Substitutions in a minibinder against a DUF2249 domain-containing protein

The starting design was a 94-residue minibinder with three helices and a short strand, seated against the helices and a strand edge of a DUF2249 domain-containing protein from a Dehalococcoidia bacterium. All structures and binding effects described here were computed, not measured.

Target sequence: MTDAREVDLRGIDLSQLVAHAQLVIDAATAGEHLLVLADHQVVLTYLVPTAATNGLRCRFGPPDGGVWRVELSPRQKPASAEPDAGKE

Starting design: QSLDEAIINLVLQELAKILIKYSKGKEEIDEKDMKKALRLLRKIVKKIIKENEVSKRAEKRLKKALKLFELFARYIKHKKKEWIELDIDNVPDQ

This is the structural model for those sequences.
Amino acid sequence: MTDAREVDLRGIDLSQLVAHAQLVIDAATAGEHLLVLADHQVVLTYLVPTAATNGLRCRFGPPDGGVWRVELSPRQKPASAEPDAGKE
Amino acid sequence: QSLDEAIINLVLQELAKILIKYSKGKEEIDEKDMKKALRLLRKIVKKIIKENEVSKRAEKRLKKALKLFELFARYIKHKKKEWIELDIDNVPDQ
Repeated sequence: MTDAREVDLRGIDLSQLVAHAQLVIDAATAGEHLLVLADHQVVLTYLVPTAATNGLRCRFGPPDGGVWRVELSPRQKPASAEPDAGKE
Repeated sequence: QSLDEAIINLVLQELAKILIKYSKGKEEIDEKDMKKALRLLRKIVKKIIKENEVSKRAEKRLKKALKLFELFARYIKHKKKEWIELDIDNVPDQ
């Protein structure tokens, strides 16, 4: 996937919400870029602030067909690979 | 790993409990219940800070986490169509 690894949290048992969220957050903290799918507002409302509190970058948009999509990734500075002081 | 991390994890687990409670088995939390959930979370955070000799760093981080939760809750409630980017340092005023 050129964008992210898809993680499907649709239909999860809410008693397992914290466990599911923790696995996703751990993976993103380790460097993965994830696209999380959810169909229950509680999942989003927990995951986004929790991931951000754990230092992750979160991007999300409106639901499509009742499915919310949340991108999770580590916070990173611009991906310029080299410092380059010479420029014109 | 530190006491600060343990406190933050405690708050985040309380958040999950509150959200599940106020969802009332529905797929969406209505505005009234979300407002109650936010008020309860704020009370719990204040109590945890008071009772646990929380470091100034942890207290600041907890306050930012509350702002993140409030921002996200408003986004969901208003059914916004714009893509939003959040992190712990990207929290609007108030």

The binder's first helix lay over target Tyr46, and the following loop ran past target Gln41. Its third helix covered the target from Leu44 to Thr53, while its strand formed backbone hydrogen bonds with target Cys58 and Phe60. Each trial was compared with the parent, the best design up to that point.

Trial 1. A16F/E85A was predicted to be neutral. In the first helix, Phe16 reached beyond target Tyr46 to Leu17 and Val18, while Ala85 in the binder's strand gave up a salt bridge to target Arg57. The effects may have cancelled, or both may have been small.

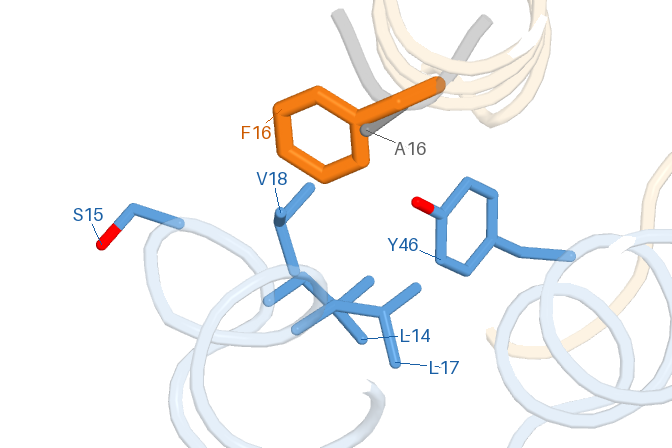
A16F beside target Leu17, Val18 and Tyr46, with the old side chain in gray, the new one in orange and target residues in blue. Only one of the repeated predictions is pictured each time, with dashes for its possible hydrogen bonds; only those that persist from model to model count as bonds in the text.

Trial 2. I8V left predicted affinity about the same. Either side chain at this first-helix position only grazed target Thr53, so there was probably little to lose.

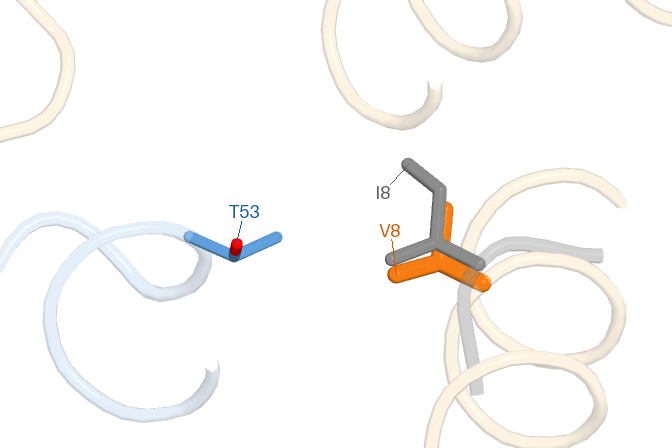
I8V near target Thr53.

Trial 3. E27Y/I76L made no clear difference to predicted binding. Tyr27 in the binder's loop kept the backbone hydrogen bond to target Gln41 and added packing against Asp39 and His40. In the third helix, Leu76 touched target Gln41 as isoleucine had.

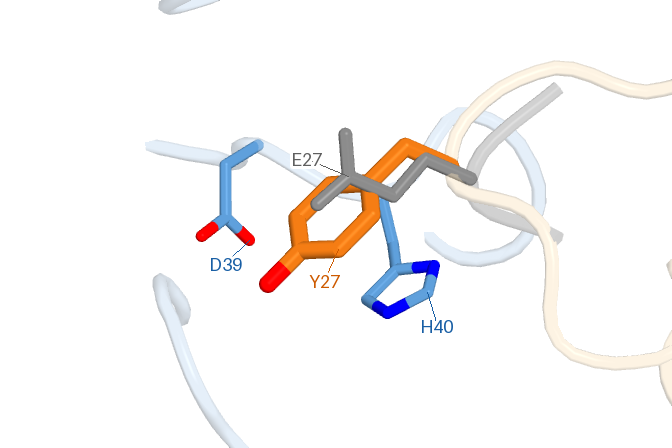
E27Y with target Asp39 and His40.

Trial 4. E27Q/K81N was expected to have little effect on affinity. Binder Gln27 retained the backbone bond to target Gln41, which required no particular side chain, and loop residue 81 still only brushed target Pro62.

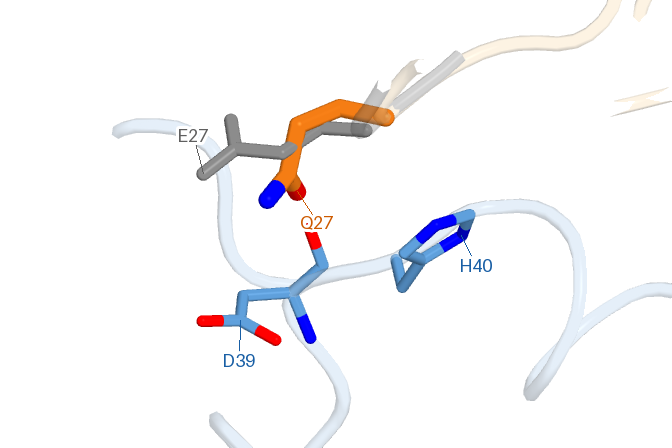
E27Q beside target Asp39 and His40.

Trial 5. L12Y was predicted to be neutral. Leu12 in the first helix had rested on target Thr50; tyrosine also reached Tyr46, Thr53 and Asn54, hydrogen bonding to the last. The cost of removing water from these polar groups may have offset the added contact.

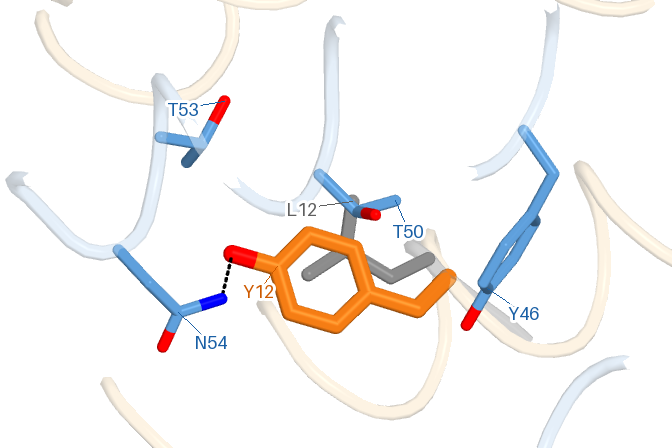
L12Y among target Tyr46, Thr50, Thr53 and Asn54.

Trial 6. With E28N/W83M, predicted affinity was essentially unchanged. In the binder's loops, Asn28 largely withdrew from target Gln41, while Met83 preserved tryptophan's contacts with target Phe60 and Gly61 and added Arg59.

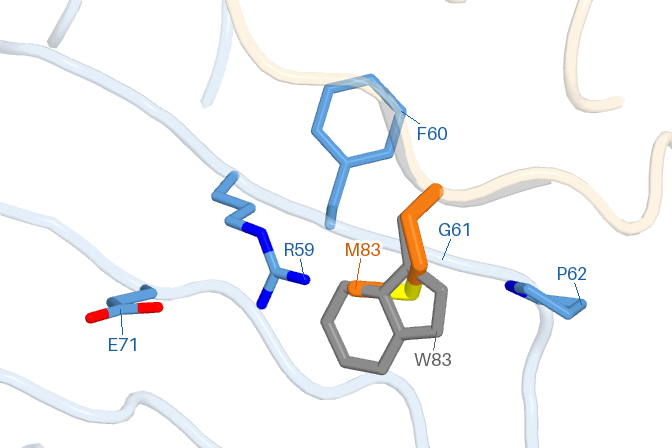
W83M against target Arg59, Phe60 and Gly61.

Trial 7. I29L/I76L was predicted to be beneficial and became the parent. Binder Leu29 kept the loop's contacts with target Gln41 and Val42, and Leu76 now reached target Trp68 as well as Gln41. Binder Ser23 also settled against target Val42. Leucine's different branching may have improved the fit, but I76L had brought no gain alongside E27Y, and neither substitution was tested alone.

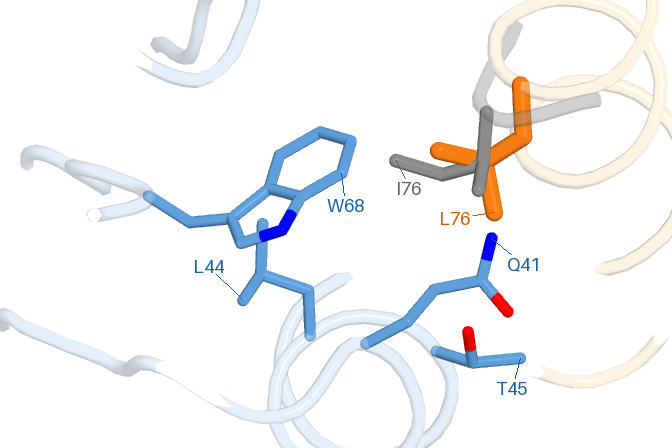
I76L with target Gln41, Leu44, Thr45 and Trp68.

Trial 8. L86K was predicted to destabilize the complex. The strand kept its backbone bond to target Cys58, but lysine lost leucine's packing on target Phe60, and binder Ile88 left target Thr53. A charged side chain probably suited this hydrophobic patch poorly.

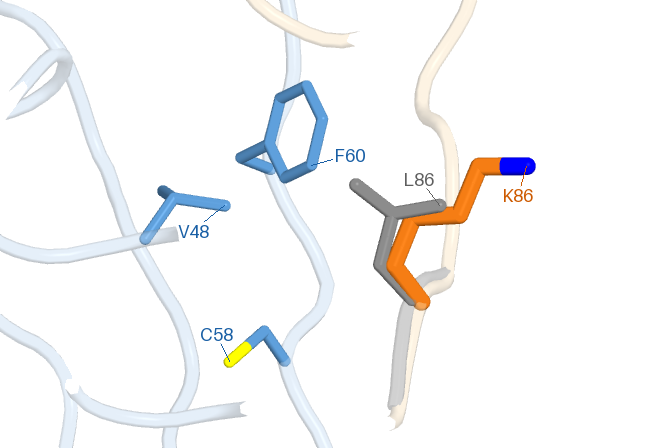
L86K near target Val48, Cys58 and Phe60.

Trial 9. L12G/E27K gave weaker predicted binding. Binder Gly12 lost the contact with target Thr50, although Lys27 formed a salt bridge to target Asp39. Glycine removes packing and tends to loosen helices, which may have outweighed the new charge pair.

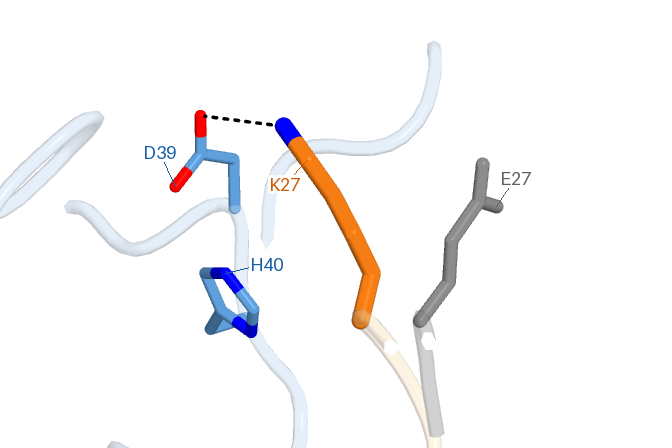
E27K next to target Asp39 and His40.

Trial 10. L68H/I84A was predicted to be neutral. In the third helix, His68 stayed on target Pro49 and Ala52 and added hydrogen bonds to Thr53. Binder Ala84 kept both its backbone bond and its packing with target Phe60, suggesting that this strand position needed little bulk.

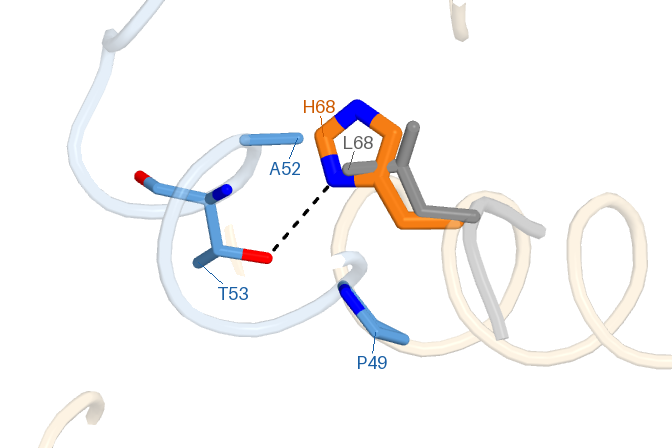
L68H with target Pro49, Ala52 and Thr53.

Trial 11. For L68H/E85V, predicted affinity was lower. This time binder His68 made no hydrogen bonds to target Thr53, and Val85 lost the salt bridge to target Arg57 while adding contact with Arg59. Binder Ile20 and Lys26 also lost contacts. An unpartnered polar ring on a nonpolar surface may have contributed.

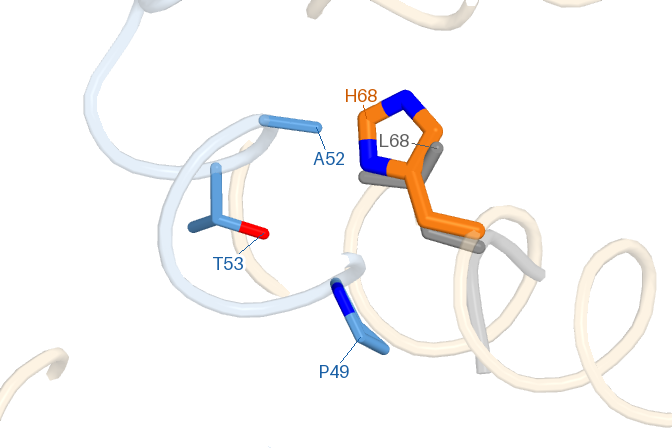
L68H facing target Pro49, Ala52 and Thr53.

Trial 12. D87T was expected to enhance affinity and was carried forward. Just beyond the binder's strand, Asp87 had touched target Arg75, whereas threonine lay against target Arg57. Threonine favors extended backbones and has a methyl group that can pack along an arginine, and either property could have helped.

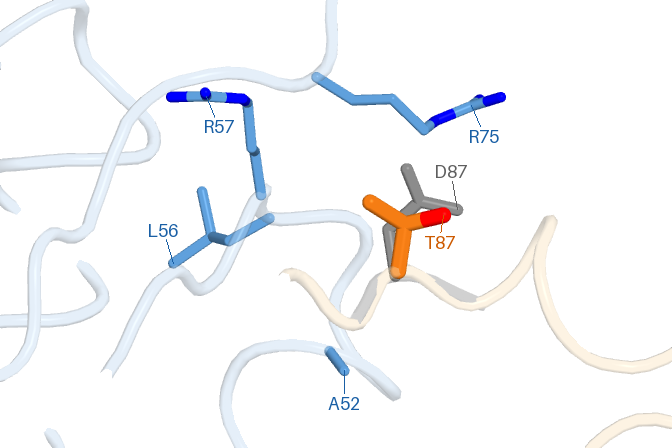
D87T near target Arg57 and Arg75.

Trial 13. L15M/L19D/A65G/I88V was predicted to be strongly deleterious. The binder shifted on the target: Met15 and Asp19 left target Tyr46 for Val42 and Gln41, respectively, and Gly65 and Val88 no longer packed against target Thr53. A charge on the first helix's hydrophobic face was a plausible cause, though the four substitutions were not separated.

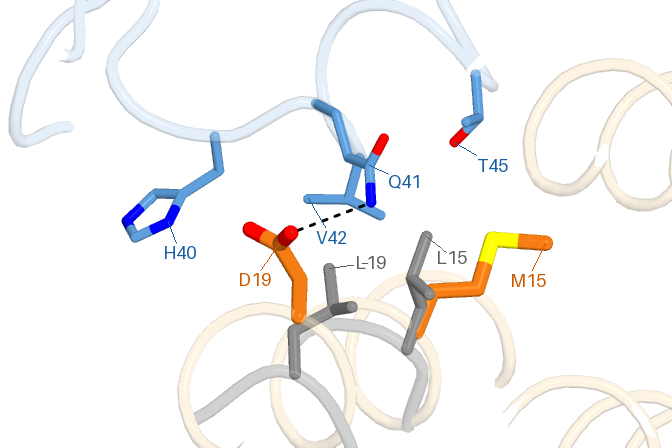
L19D and L15M with target His40, Gln41, Val42 and Thr45, the old binder superimposed on the new pose.

Trial 14. Y75V was expected to reduce affinity. Tyr75 in the third helix had spanned target Phe60 and Gly61, but valine reached only Phe60. Binder Leu86 also lost target Phe60, and binder Arg61 its hydrogen bond to target Thr53, suggesting that the ring supported the surrounding interface.

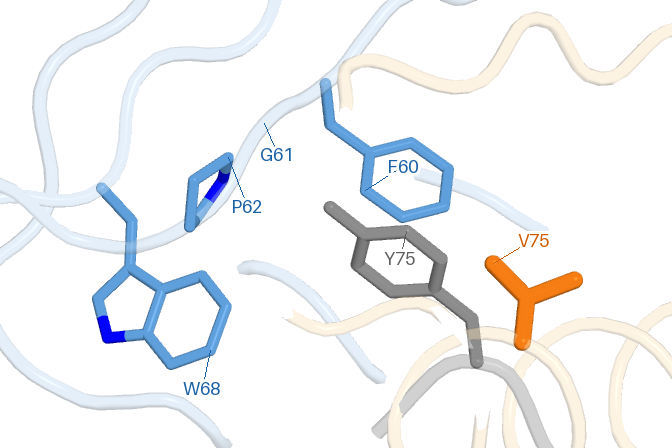
Y75V beside target Phe60, Gly61, Pro62 and Trp68.

Trial 15. With L15I/E27A/M34S/F72A, predicted binding was weaker. Binder Phe72 had nestled among target Leu44, Thr45, Val48 and Phe60, whereas alanine touched only Pro49. Binder Ile15 nearly lost target Tyr46, and Ser34 in the second helix lost target Thr45. Reduced hydrophobic packing was the likely reason, with each substitution's share unknown.

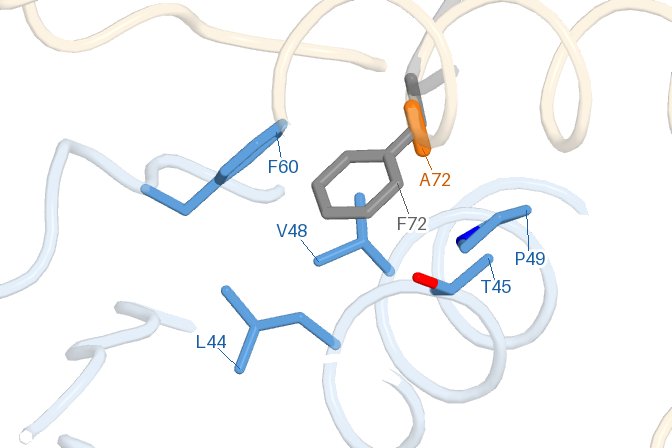
F72A among target Leu44, Thr45, Val48, Pro49 and Phe60.

Trial 16. E85W/L86M was predicted to be deleterious. Binder Trp85 lay along target Arg57, Cys58 and Arg59 without the salt bridge, and Met86 added target Val48 to leucine's contacts. The contacts did not readily explain the result, since the bridge had also disappeared in the neutral first trial.

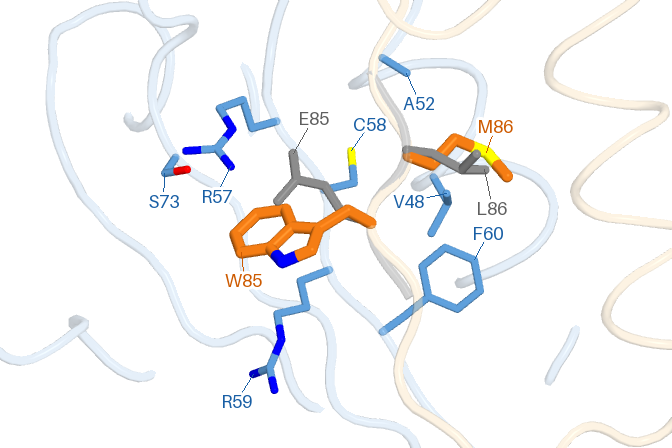
L86M and E85W with target Val48, Arg57, Cys58, Arg59 and Phe60.

Trial 17. S23A/E82T/E85V/L86M was predicted to stabilize the complex and became the parent. Binder Ala23 stayed on target Val42, and loop residue Thr82 remained peripheral. Val85 packed against target Arg57 and Arg59 without a salt bridge, and Met86 again reached target Val48. Alanine's preference for helices and valine's for strands may have helped, but E85V and L86M had each appeared in an unfavorable pair, so only the combination could be credited.

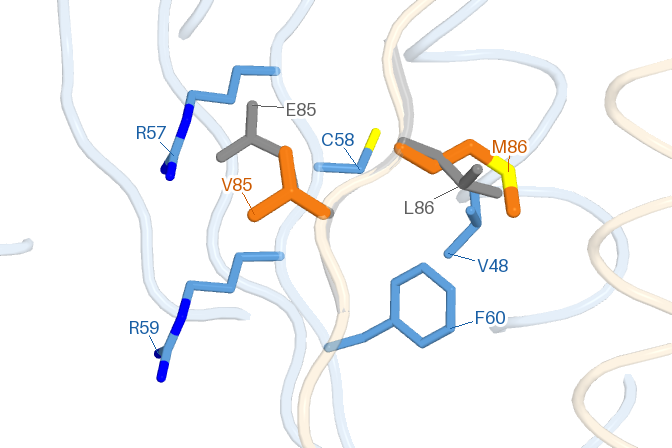
L86M and E85V with target Val48, Arg57, Cys58, Arg59 and Phe60.

Trial 18. A65L left predicted binding about the same and was not kept. Ala65 in the third helix had touched target Thr53, and leucine extended to Pro49 as well. The site apparently had room for a larger side chain without needing one.

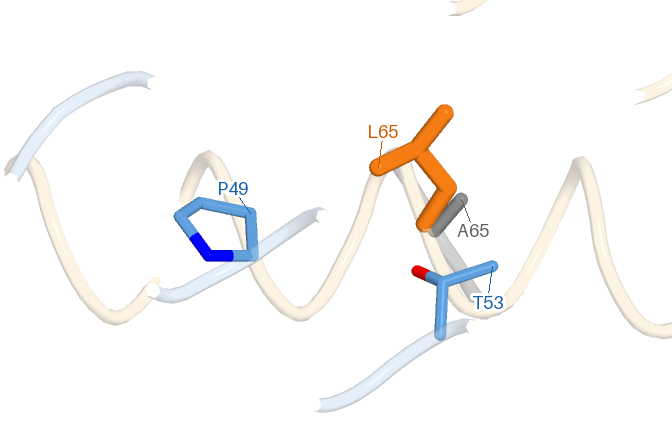
A65L against target Pro49 and Thr53.

The best design came from trial 17 and carried S23A/I29L/I76L/E82T/E85V/L86M/D87T. Its predicted binding was far stronger than that of the starting design, and its interface was modelled with confidence.

Final design: QSLDEAIINLVLQELAKILIKYAKGKEELDEKDMKKALRLLRKIVKKIIKENEVSKRAEKRLKKALKLFELFARYLKHKKKTWIVMTIDNVPDQ

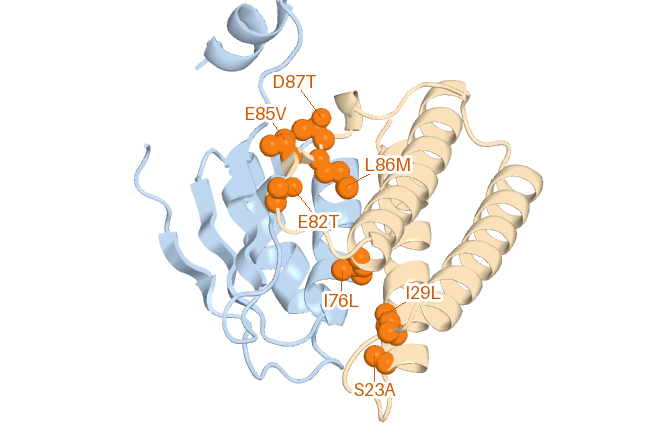
The final complex, with the target in pale blue, the binder in pale orange and side chains that differ from the start as orange spheres.

Overall, the predictions favored a hydrophobic face over target Thr45, Tyr46, Val48, Pro49 and Phe60. Binder Leu12, Leu15 and Leu19 supplied aliphatic packing from the first helix, joined by Met34, while the third helix contributed Leu68, Leu76 and the rings of Phe69, Phe72 and Tyr75. Along target Arg57 to Phe60, they favored backbone pairing through binder positions 84 and 86, a nonpolar side chain at 86 and threonine over aspartate at 87, with valine at 85 depending on context. The clearest things to avoid were lysine at 86 and shrinking Tyr75 to valine. Combined substitutions also argued against glycine in the contacting helices, a charge at 19 and a small residue at 72. Extra contacts from binder positions 12, 16, 27 and 65 brought no predicted gain in the variants tried.